Scientist: The target is a bacterial transcriptional regulator of the PadR family: MLHGYRSRKDMPEPKGKKARPEQGKRERYMQPSILLGLYPKPSYGYELIQNIQRFGFVEGQAPPGMIYRHLHQLEGDGLVSSEWDTGAGPAKRMYRLTEEGRQMLALWVEYMERQARNLSAFVEQYRSTRAAGSAEPS

The starting antibody Fv, numbered sequentially along each chain, is: VH: QVQLQESGAGLVKPSETLSLTCGVAGGSINIYVWSWIRQPPGKGLEWIGEILGEGITNYNPSLKSRVTISVDTSKSQFSLKLSSVTAADTAVYYCARSNPDGPPPLYFVYWGQGTLVTVSS VL: DIQMTQSPSILSASVGDRVTITCRASQSVGDWLAWYQQKPGKAPTLVIYDATSLHYGVPSRFSGTESGTEFTLTISSLQPDDFATYYCQQAQSDNYTFGQGTKLEIK

Predicted complex (target, then binder):
Amino acid sequence: MLHGYRSRKDMPEPKGKKARPEQGKRERYMQPSILLGLYPKPSYGYELIQNIQRFGFVEGQAPPGMIYRHLHQLEGDGLVSSEWDTGAGPAKRMYRLTEEGRQMLALWVEYMERQARNLSAFVEQYRSTRAAGSAEPS
Amino acid sequence: QVQLQESGAGLVKPSETLSLTCGVAGGSINIYVWSWIRQPPGKGLEWIGEILGEGITNYNPSLKSRVTISVDTSKSQFSLKLSSVTAADTAVYYCARSNPDGPPPLYFVYWGQGTLVTVSS
Amino acid sequence: DIQMTQSPSILSASVGDRVTITCRASQSVGDWLAWYQQKPGKAPTLVIYDATSLHYGVPSRFSGTESGTEFTLTISSLQPDDFATYYCQQAQSDNYTFGQGTKLEIK
């Protein structure tokens, strides 16, 4: 039985050109974190949940449910795909990045690079101002 | 095949720490999400918190300051500590498992039988 | 917190009846909703997950529906084994919350 199989209509179809970022305080970069976590190789959900904690965008630890719900949304948006691995033990879902997911991750990286440059410029302006002030005679 | 069994003291004095252990028979403990859920006598269910692996925890905000959940993989056990208890903490305590990778995720498929903990002088 | 409100609190019914239990979420939970059955002295058991999906081994007389923030559990032809307390639970937020329960009694 498919866990994520849904028949209800509750949202506009995902825009093919982007996924909407979550805007909560704990969820700001959850989407790119999941995409980056899948970029090197496919992963089971429990591995992905553990591995993305190292990116550090959520203060403290990201709850498993938060990550799973985003993962499910990304699958519905076509940025992630999954298949059942029925090898040993209970069936587990193996998740992987789609081509659209790779493209979306690249867009996220461009956005984050621009934000990092903006933040760096701000800090540099403060340091330059403070250094000039520190050179003033006491 | 998966069996969960709660154990610990059934009577705890006010202001002390409630401590329970859930033994897990069969399978790896690190790939599942393990929860504690409680039910005061004659009342509904309250989720306390969860743990994945050895350190990814998430707690009910109303209890967070008093709750610690941990895993001991060498013993195939996970535990609950609830500090500074009052009579309001008297309940049947259940351990439960969910599988983030399997159907149905996020929901509690396997439960222990429950253990009553009474907080009383 | 997302509050889950069940109605009715107590439902009396006879074997063979069609019964419906309602659960309302205080805000959107999508279809991240489960129903549990609990018999006296026992742990809950999962009946419905994702609002409408039957858990493995649950009889087909059980069904779930979703409309906005209102969810129903329906038993199409009540059997003796179905007299129990039923709880809904949302999984949209990271603080999982349950409804207060609906006791389904024989009468």

Colleague: Every structure and binding outcome here is a prediction from a modelled complex, not a measurement.

Scientist: What does light-chain S93->R do in CDR-L3?

Colleague: Predicted affinity is essentially unchanged, so the starting design stays. Serine only grazes target R69, and the longer arginine just brushes target Q23 and R69. A like-charge approach between light-chain D94 and target E27 disappears, without evident benefit.

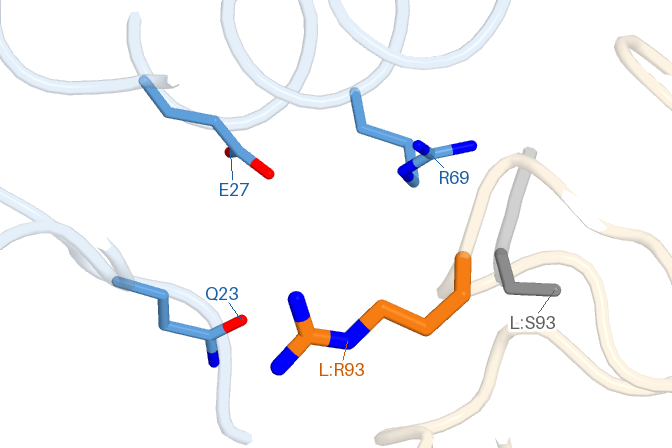
Light-chain S93->R is shown with the old side chain gray, the new one orange, and target Q23, E27 and R69 blue. Each close-up shows one of several predicted models, with close polar atoms joined by dashes; the discussion ignores those that don't recur across predictions.

Scientist: What about heavy-chain V33->W with light-chain Y49->N/Q92->E?

Colleague: That variant is a far poorer predicted binder, with no reliable placement on the target. Beforehand, heavy-chain V33 in CDR-H1 rests against target P64, light-chain Q92 in CDR-L3 makes a backbone hydrogen bond to target R69, and light-chain Y49, in the framework, has no consistent contact. Tryptophan may be too bulky beside the proline, but the replacements aren't separated.

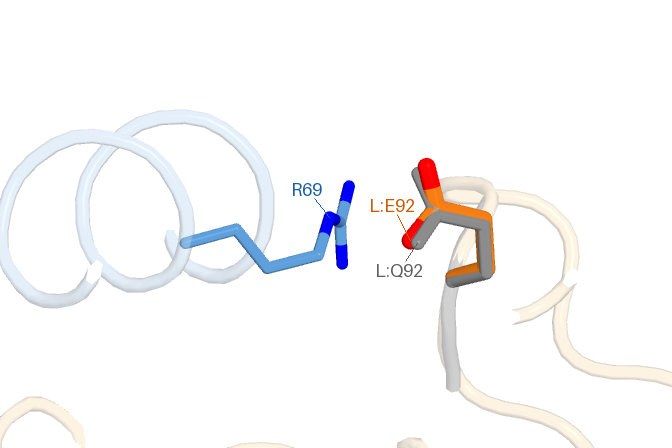
Light-chain Q92->E is overlaid on the earlier pose beside target R69.

Scientist: And heavy-chain Y32->F/P100->I with light-chain S93->R?

Colleague: It outperforms the start in silico and becomes the best design so far. Heavy-chain F32 in CDR-H1 packs against target P90, which tyrosine only skims. In CDR-H3, heavy-chain I100 trades proline's packing on target Y46 for glancing contact with target W84 and A91. Nearby, heavy-chain L106 gains target G65, while heavy-chain D101 loses its hydrogen bonds to the backbone of target G45 and Y46. Light-chain R93 has no lasting contact. Removing a rigid proline may let the loop resettle, though this round can't assign credit.

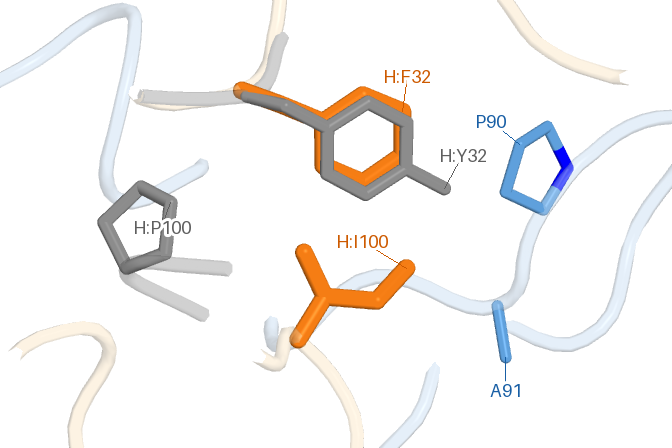
Heavy-chain Y32->F/P100->I appears near target P90 and A91, with the old binder laid onto the new pose.

Scientist: On that design, how does heavy-chain G102->S fare?

Colleague: Predicted affinity decreases sharply. This CDR-H3 glycine barely reaches target W84, and with serine the complex has no dependable pose. So faint a contact doesn't explain the loss. Glycine permits unusual backbone angles, which the loop may need in this particular sequence.

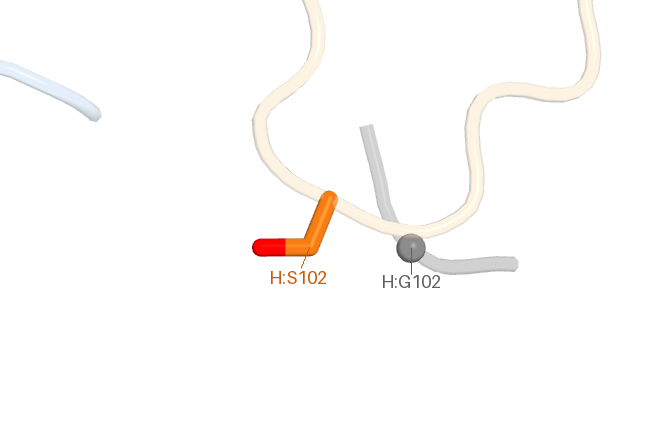
Heavy-chain G102->S is overlaid on the earlier pose.

Scientist: What happens with heavy-chain F32->Y, restoring the starting residue?

Colleague: The modelled interface improves, making this the best design so far, with heavy-chain I100 and light-chain R93 retained. Packing on target P90 fades to a light touch, but there are gains elsewhere. Heavy-chain D101 hydrogen-bonds to target Y95 and the backbone of target R93, and light-chain D31 settles against target K18. The restored hydroxyl's benefit therefore seems indirect, and phenylalanine is unlikely to account for the earlier gain.

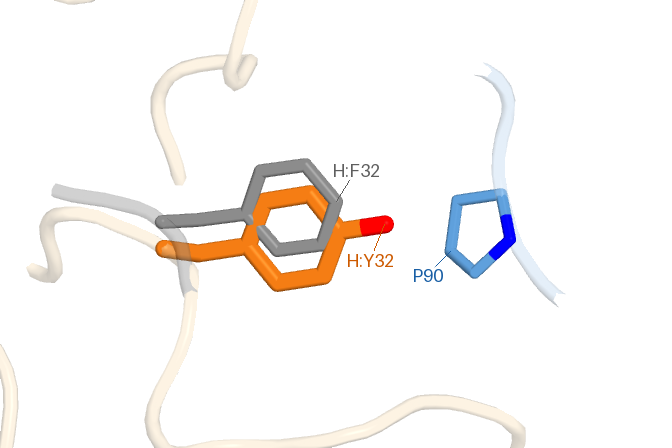
Heavy-chain F32->Y is shown beside target P90.

Scientist: How about light-chain W32->P in CDR-L1?

Colleague: It is far inferior by the score and yields no trustworthy pose. Tryptophan lies against target K18, Y68, R69 and H72, where its broad ring suits both aromatic and positively charged neighbours. Proline offers little of that surface and may also distort the loop.

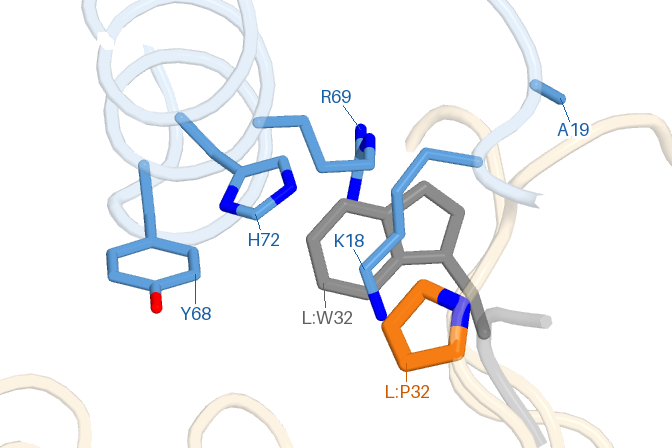
Light-chain W32->P is overlaid on the earlier pose among target K18, Y68, R69 and H72.

Scientist: And light-chain D94->W in CDR-L3?

Colleague: Predicted affinity decreases steeply. The aspartate fits against target P63 and M66, hydrogen-bonds to that methionine's backbone and forms a salt bridge with target R69. With tryptophan, the binder's position is uncertain. The site appears to suit a compact carboxylate, whose charge and hydrogen-bond acceptors an indole cannot replace.

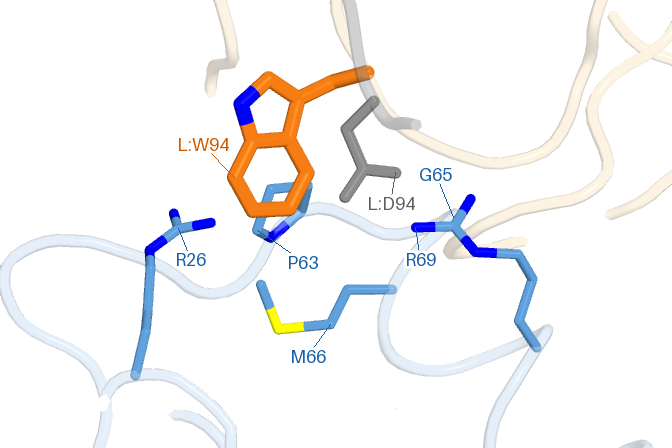
Light-chain D94->W is overlaid on the earlier pose near target P63, M66 and R69.

Scientist: What comes of heavy-chain N58->F/I100->Q with light-chain D31->E?

Colleague: It underperforms badly in silico and adopts a different pose. Heavy-chain position 58, in CDR-H2, leaves target P63 for target R28 and W108, while heavy-chain Q100 loses isoleucine's packing on target K92. Light-chain D31 in CDR-L1 has a salt bridge to target K18 and a backbone hydrogen bond with target K17, whereas glutamate merely grazes target K18 and R20. Keeping the charge doesn't preserve the bridge here, although any of the replacements could drive the move.

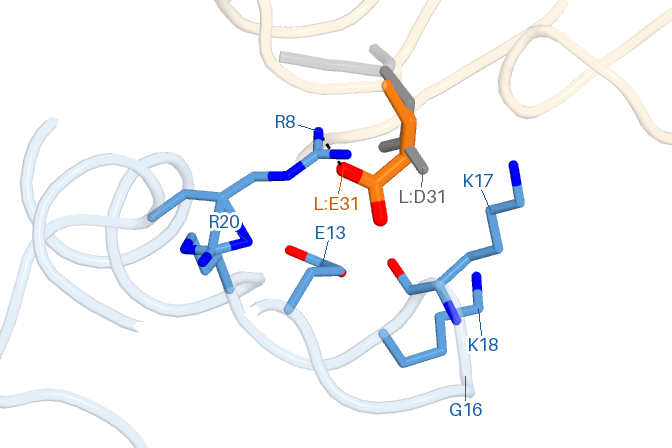
Light-chain D31->E appears near target K17, K18 and R20, with the old binder laid onto the new pose.

Scientist: What does light-chain V29->I/G30->L/A91->E give?

Colleague: A much poorer predicted binder, without a settled pose. Light-chain V29 and G30 in CDR-L1 originally skim the target's K17 to A19 stretch, and light-chain A91 in CDR-L3 makes a backbone hydrogen bond to target R69. Every replacement adds bulk, so crowding is plausible, but its source is unresolved.

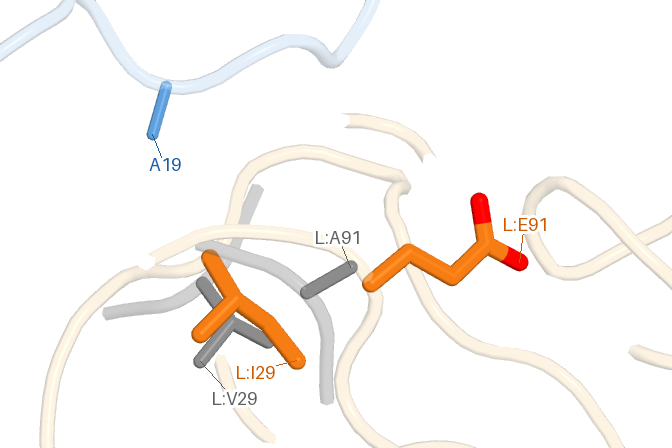
Light-chain V29->I/A91->E is overlaid on the earlier pose with target A19.

Scientist: Back in CDR-H3, what about heavy-chain D101->V?

Colleague: The modelled interface deteriorates severely, leaving no convincing pose. Aspartate packs against target W84 and R93 while hydrogen-bonding to that arginine's backbone and to target Y95. Valine's side chain cannot make those bonds, which probably leaves the target's polar groups unsatisfied.

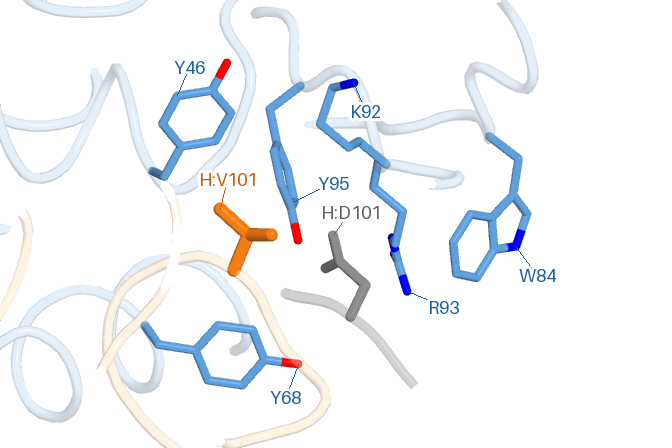
Heavy-chain D101->V is overlaid on the earlier pose among target W84, K92, R93 and Y95.

Scientist: How does light-chain W32->E/D50->Q/Q92->Y compare?

Colleague: By the score, it is far inferior to the best design so far, and it can't be placed reliably. It removes the ring lying against target Y68, R69 and H72, along with the CDR-L2 charge that pairs light-chain D50 with target K18. Tyrosine could in principle keep light-chain Q92's backbone bond to target R69. Losing tryptophan is a reasonable suspect, given the proline result, but isn't isolated here.

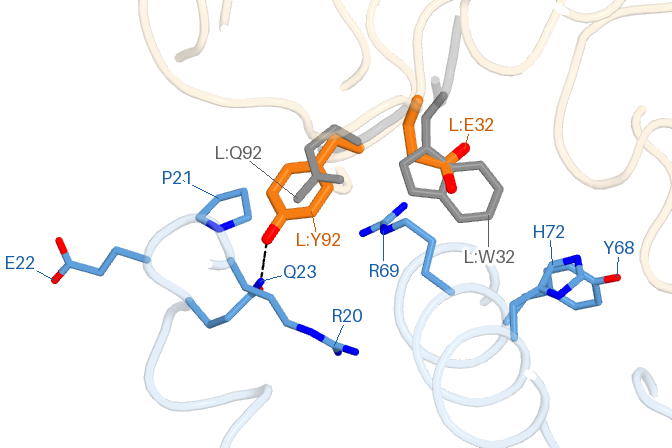
Light-chain W32->E/Q92->Y is shown with target R20 to Q23, Y68, R69 and H72.

Scientist: And heavy-chain N58->V with light-chain D50->W/A91->Y?

Colleague: Predicted affinity decreases greatly, and no clear pose emerges. The original residues supply, respectively, packing on target P63, the salt bridge to target K18 and a backbone bond to target R69. Lost charge pairing or crowding by the new rings could each contribute.

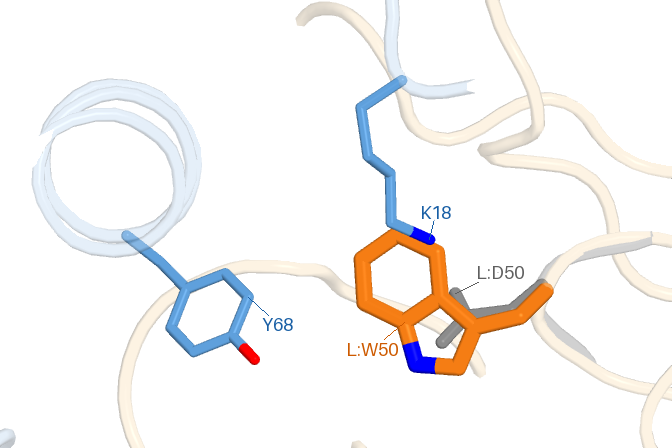
Light-chain D50->W is overlaid on the earlier pose near target K18 and Y68.

Scientist: What of the round with heavy-chain G55->L/P105->Y and light-chain Y96->T?

Colleague: In silico it underperforms by a wide margin, with its placement unresolved. Before the change, heavy-chain G55 in CDR-H2 makes a backbone hydrogen bond to target Q61, heavy-chain P105 in CDR-H3 leans on target Y68, and light-chain Y96 in CDR-L3 brushes target G65. Glycine and proline both shape backbones, so altered loop geometry is one possible cause.

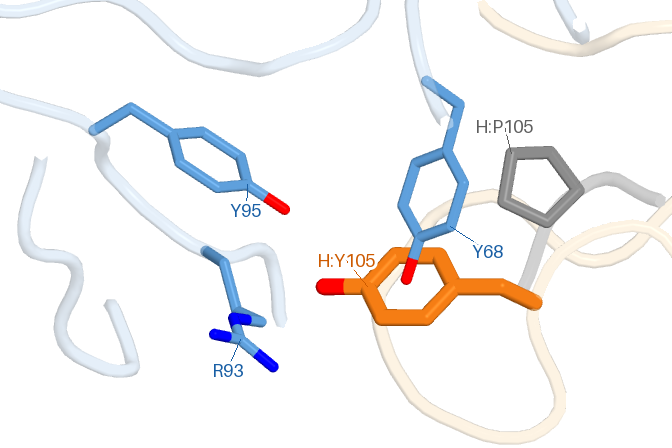
Heavy-chain P105->Y is overlaid on the earlier pose near target Y68, R93 and Y95.

Scientist: How does heavy-chain L52->F/N99->D/G102->S fare?

Colleague: Predicted affinity increases, and this becomes the best design so far. In CDR-H2, phenylalanine keeps leucine's contacts with target I49 and P64 and extends to target Y46 and Q50, suggesting that a ring covers this largely nonpolar patch better. Heavy-chain I56 leaves target I49 and P64 and picks up target Q61. In CDR-H3, heavy-chain D99, like the asparagine, has no persistent contact, but heavy-chain S102 now packs against target W84. Heavy-chain I100 and D101 gain target P90 and K92, respectively.

The same serine is very damaging alone, so its effect seems to depend on context, whether the accompanying replacements or the restored heavy-chain Y32. No single replacement can take the credit.

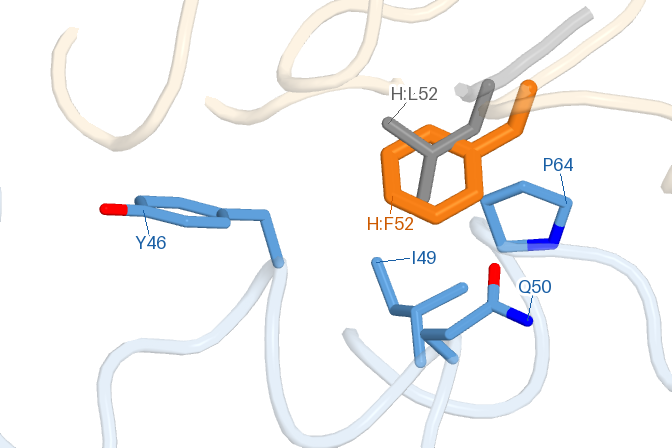
Heavy-chain L52->F is shown with target Y46, I49, Q50 and P64.

Scientist: From there, what does heavy-chain G55->H/I56->Y/I100->Y do?

Colleague: The modelled interface deteriorates greatly, and the pose shifts. Heavy-chain H55 loses glycine's backbone bond to target Q61, although heavy-chain Y56 makes one and spreads along target Q61 to P64, giving up target Q53. Heavy-chain Y100 keeps target Y46 but loses target P90 and K92. Heavy-chain F52, N58 and D101 also come away from target Y46, P63 and K92, respectively. The larger side chains may gain local contact at the expense of the overall fit.

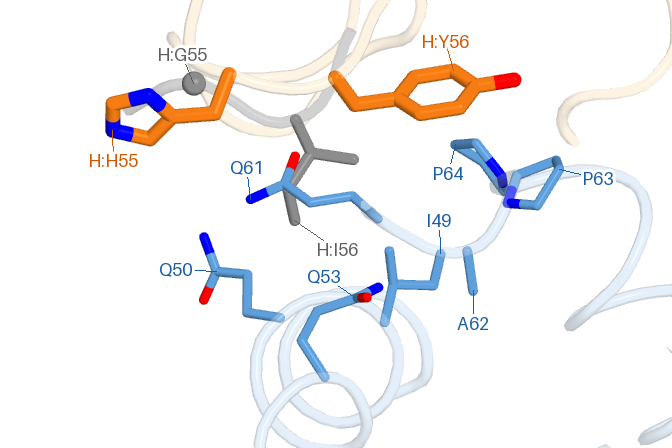
Heavy-chain G55->H/I56->Y is shown with target I49, Q50, Q53 and Q61 to P64.

Scientist: And heavy-chain I100->T/D101->L with light-chain A91->S?

Colleague: That is a far poorer predicted binder. Heavy-chain T100 exchanges packing on target Y46, P90 and K92 for a backbone bond to target Y68. Heavy-chain L101 takes over that packing and bonds backbone to backbone with target R93, but lacks aspartate's side-chain hydrogen bonds to target R93 and Y95. Light-chain S91 keeps the backbone bond to target R69. Together with the valine result, this suggests that hydrophobic packing can't substitute for the carboxylate.

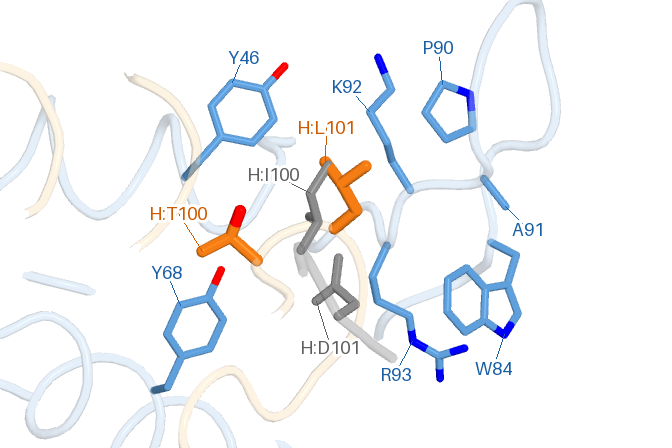
Heavy-chain I100->T/D101->L is shown with target Y46, Y68, W84, P90, K92 and R93.

Scientist: Which design is best overall?

Colleague: The one carrying heavy-chain L52->F/N99->D/P100->I/G102->S and light-chain S93->R. It is far superior to the start by the score, with a confidently modelled interface. Its sequence is: VH: QVQLQESGAGLVKPSETLSLTCGVAGGSINIYVWSWIRQPPGKGLEWIGEIFGEGITNYNPSLKSRVTISVDTSKSQFSLKLSSVTAADTAVYYCARSDIDSPPPLYFVYWGQGTLVTVSS VL: DIQMTQSPSILSASVGDRVTITCRASQSVGDWLAWYQQKPGKAPTLVIYDATSLHYGVPSRFSGTESGTEFTLTISSLQPDDFATYYCQQAQRDNYTFGQGTKLEIK

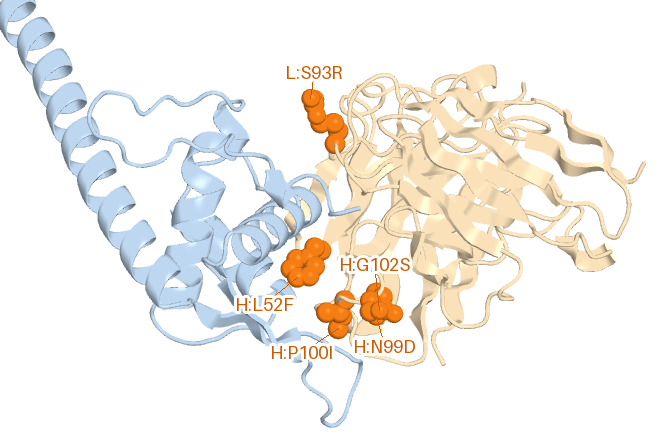
The whole final complex shows the target in pale blue, the binder in pale orange, and side chains that differ from the start as orange spheres.

Scientist: So what does this target want from a binder?

Colleague: The predictions favor nonpolar cover for target Y46, I49 and P64, with an aromatic ring at heavy-chain 52 and compact aliphatic residues at heavy-chain 31 and 33. Heavy-chain G55 and T57 hold target Q61 through backbone bonds. In CDR-H3, they favor isoleucine at heavy-chain 100 against target Y46, P90 and K92, aspartate at heavy-chain 101 for target R93 and Y95, and prolines against target Y68. Around target R69, they favor light-chain W32's broad ring, light-chain D94's negative charge, and backbone bonds from light-chain A91 and Q92.

Single replacements give the firmest support for keeping heavy-chain Y32 and D101 and light-chain W32 and D94, while the preferences at heavy-chain 52 and 100 rest on combinations. The predictions argue against making those aspartates hydrophobic, removing that tryptophan, enlarging several interface residues at once, or assuming that heavy-chain S102 is tolerated outside its final context.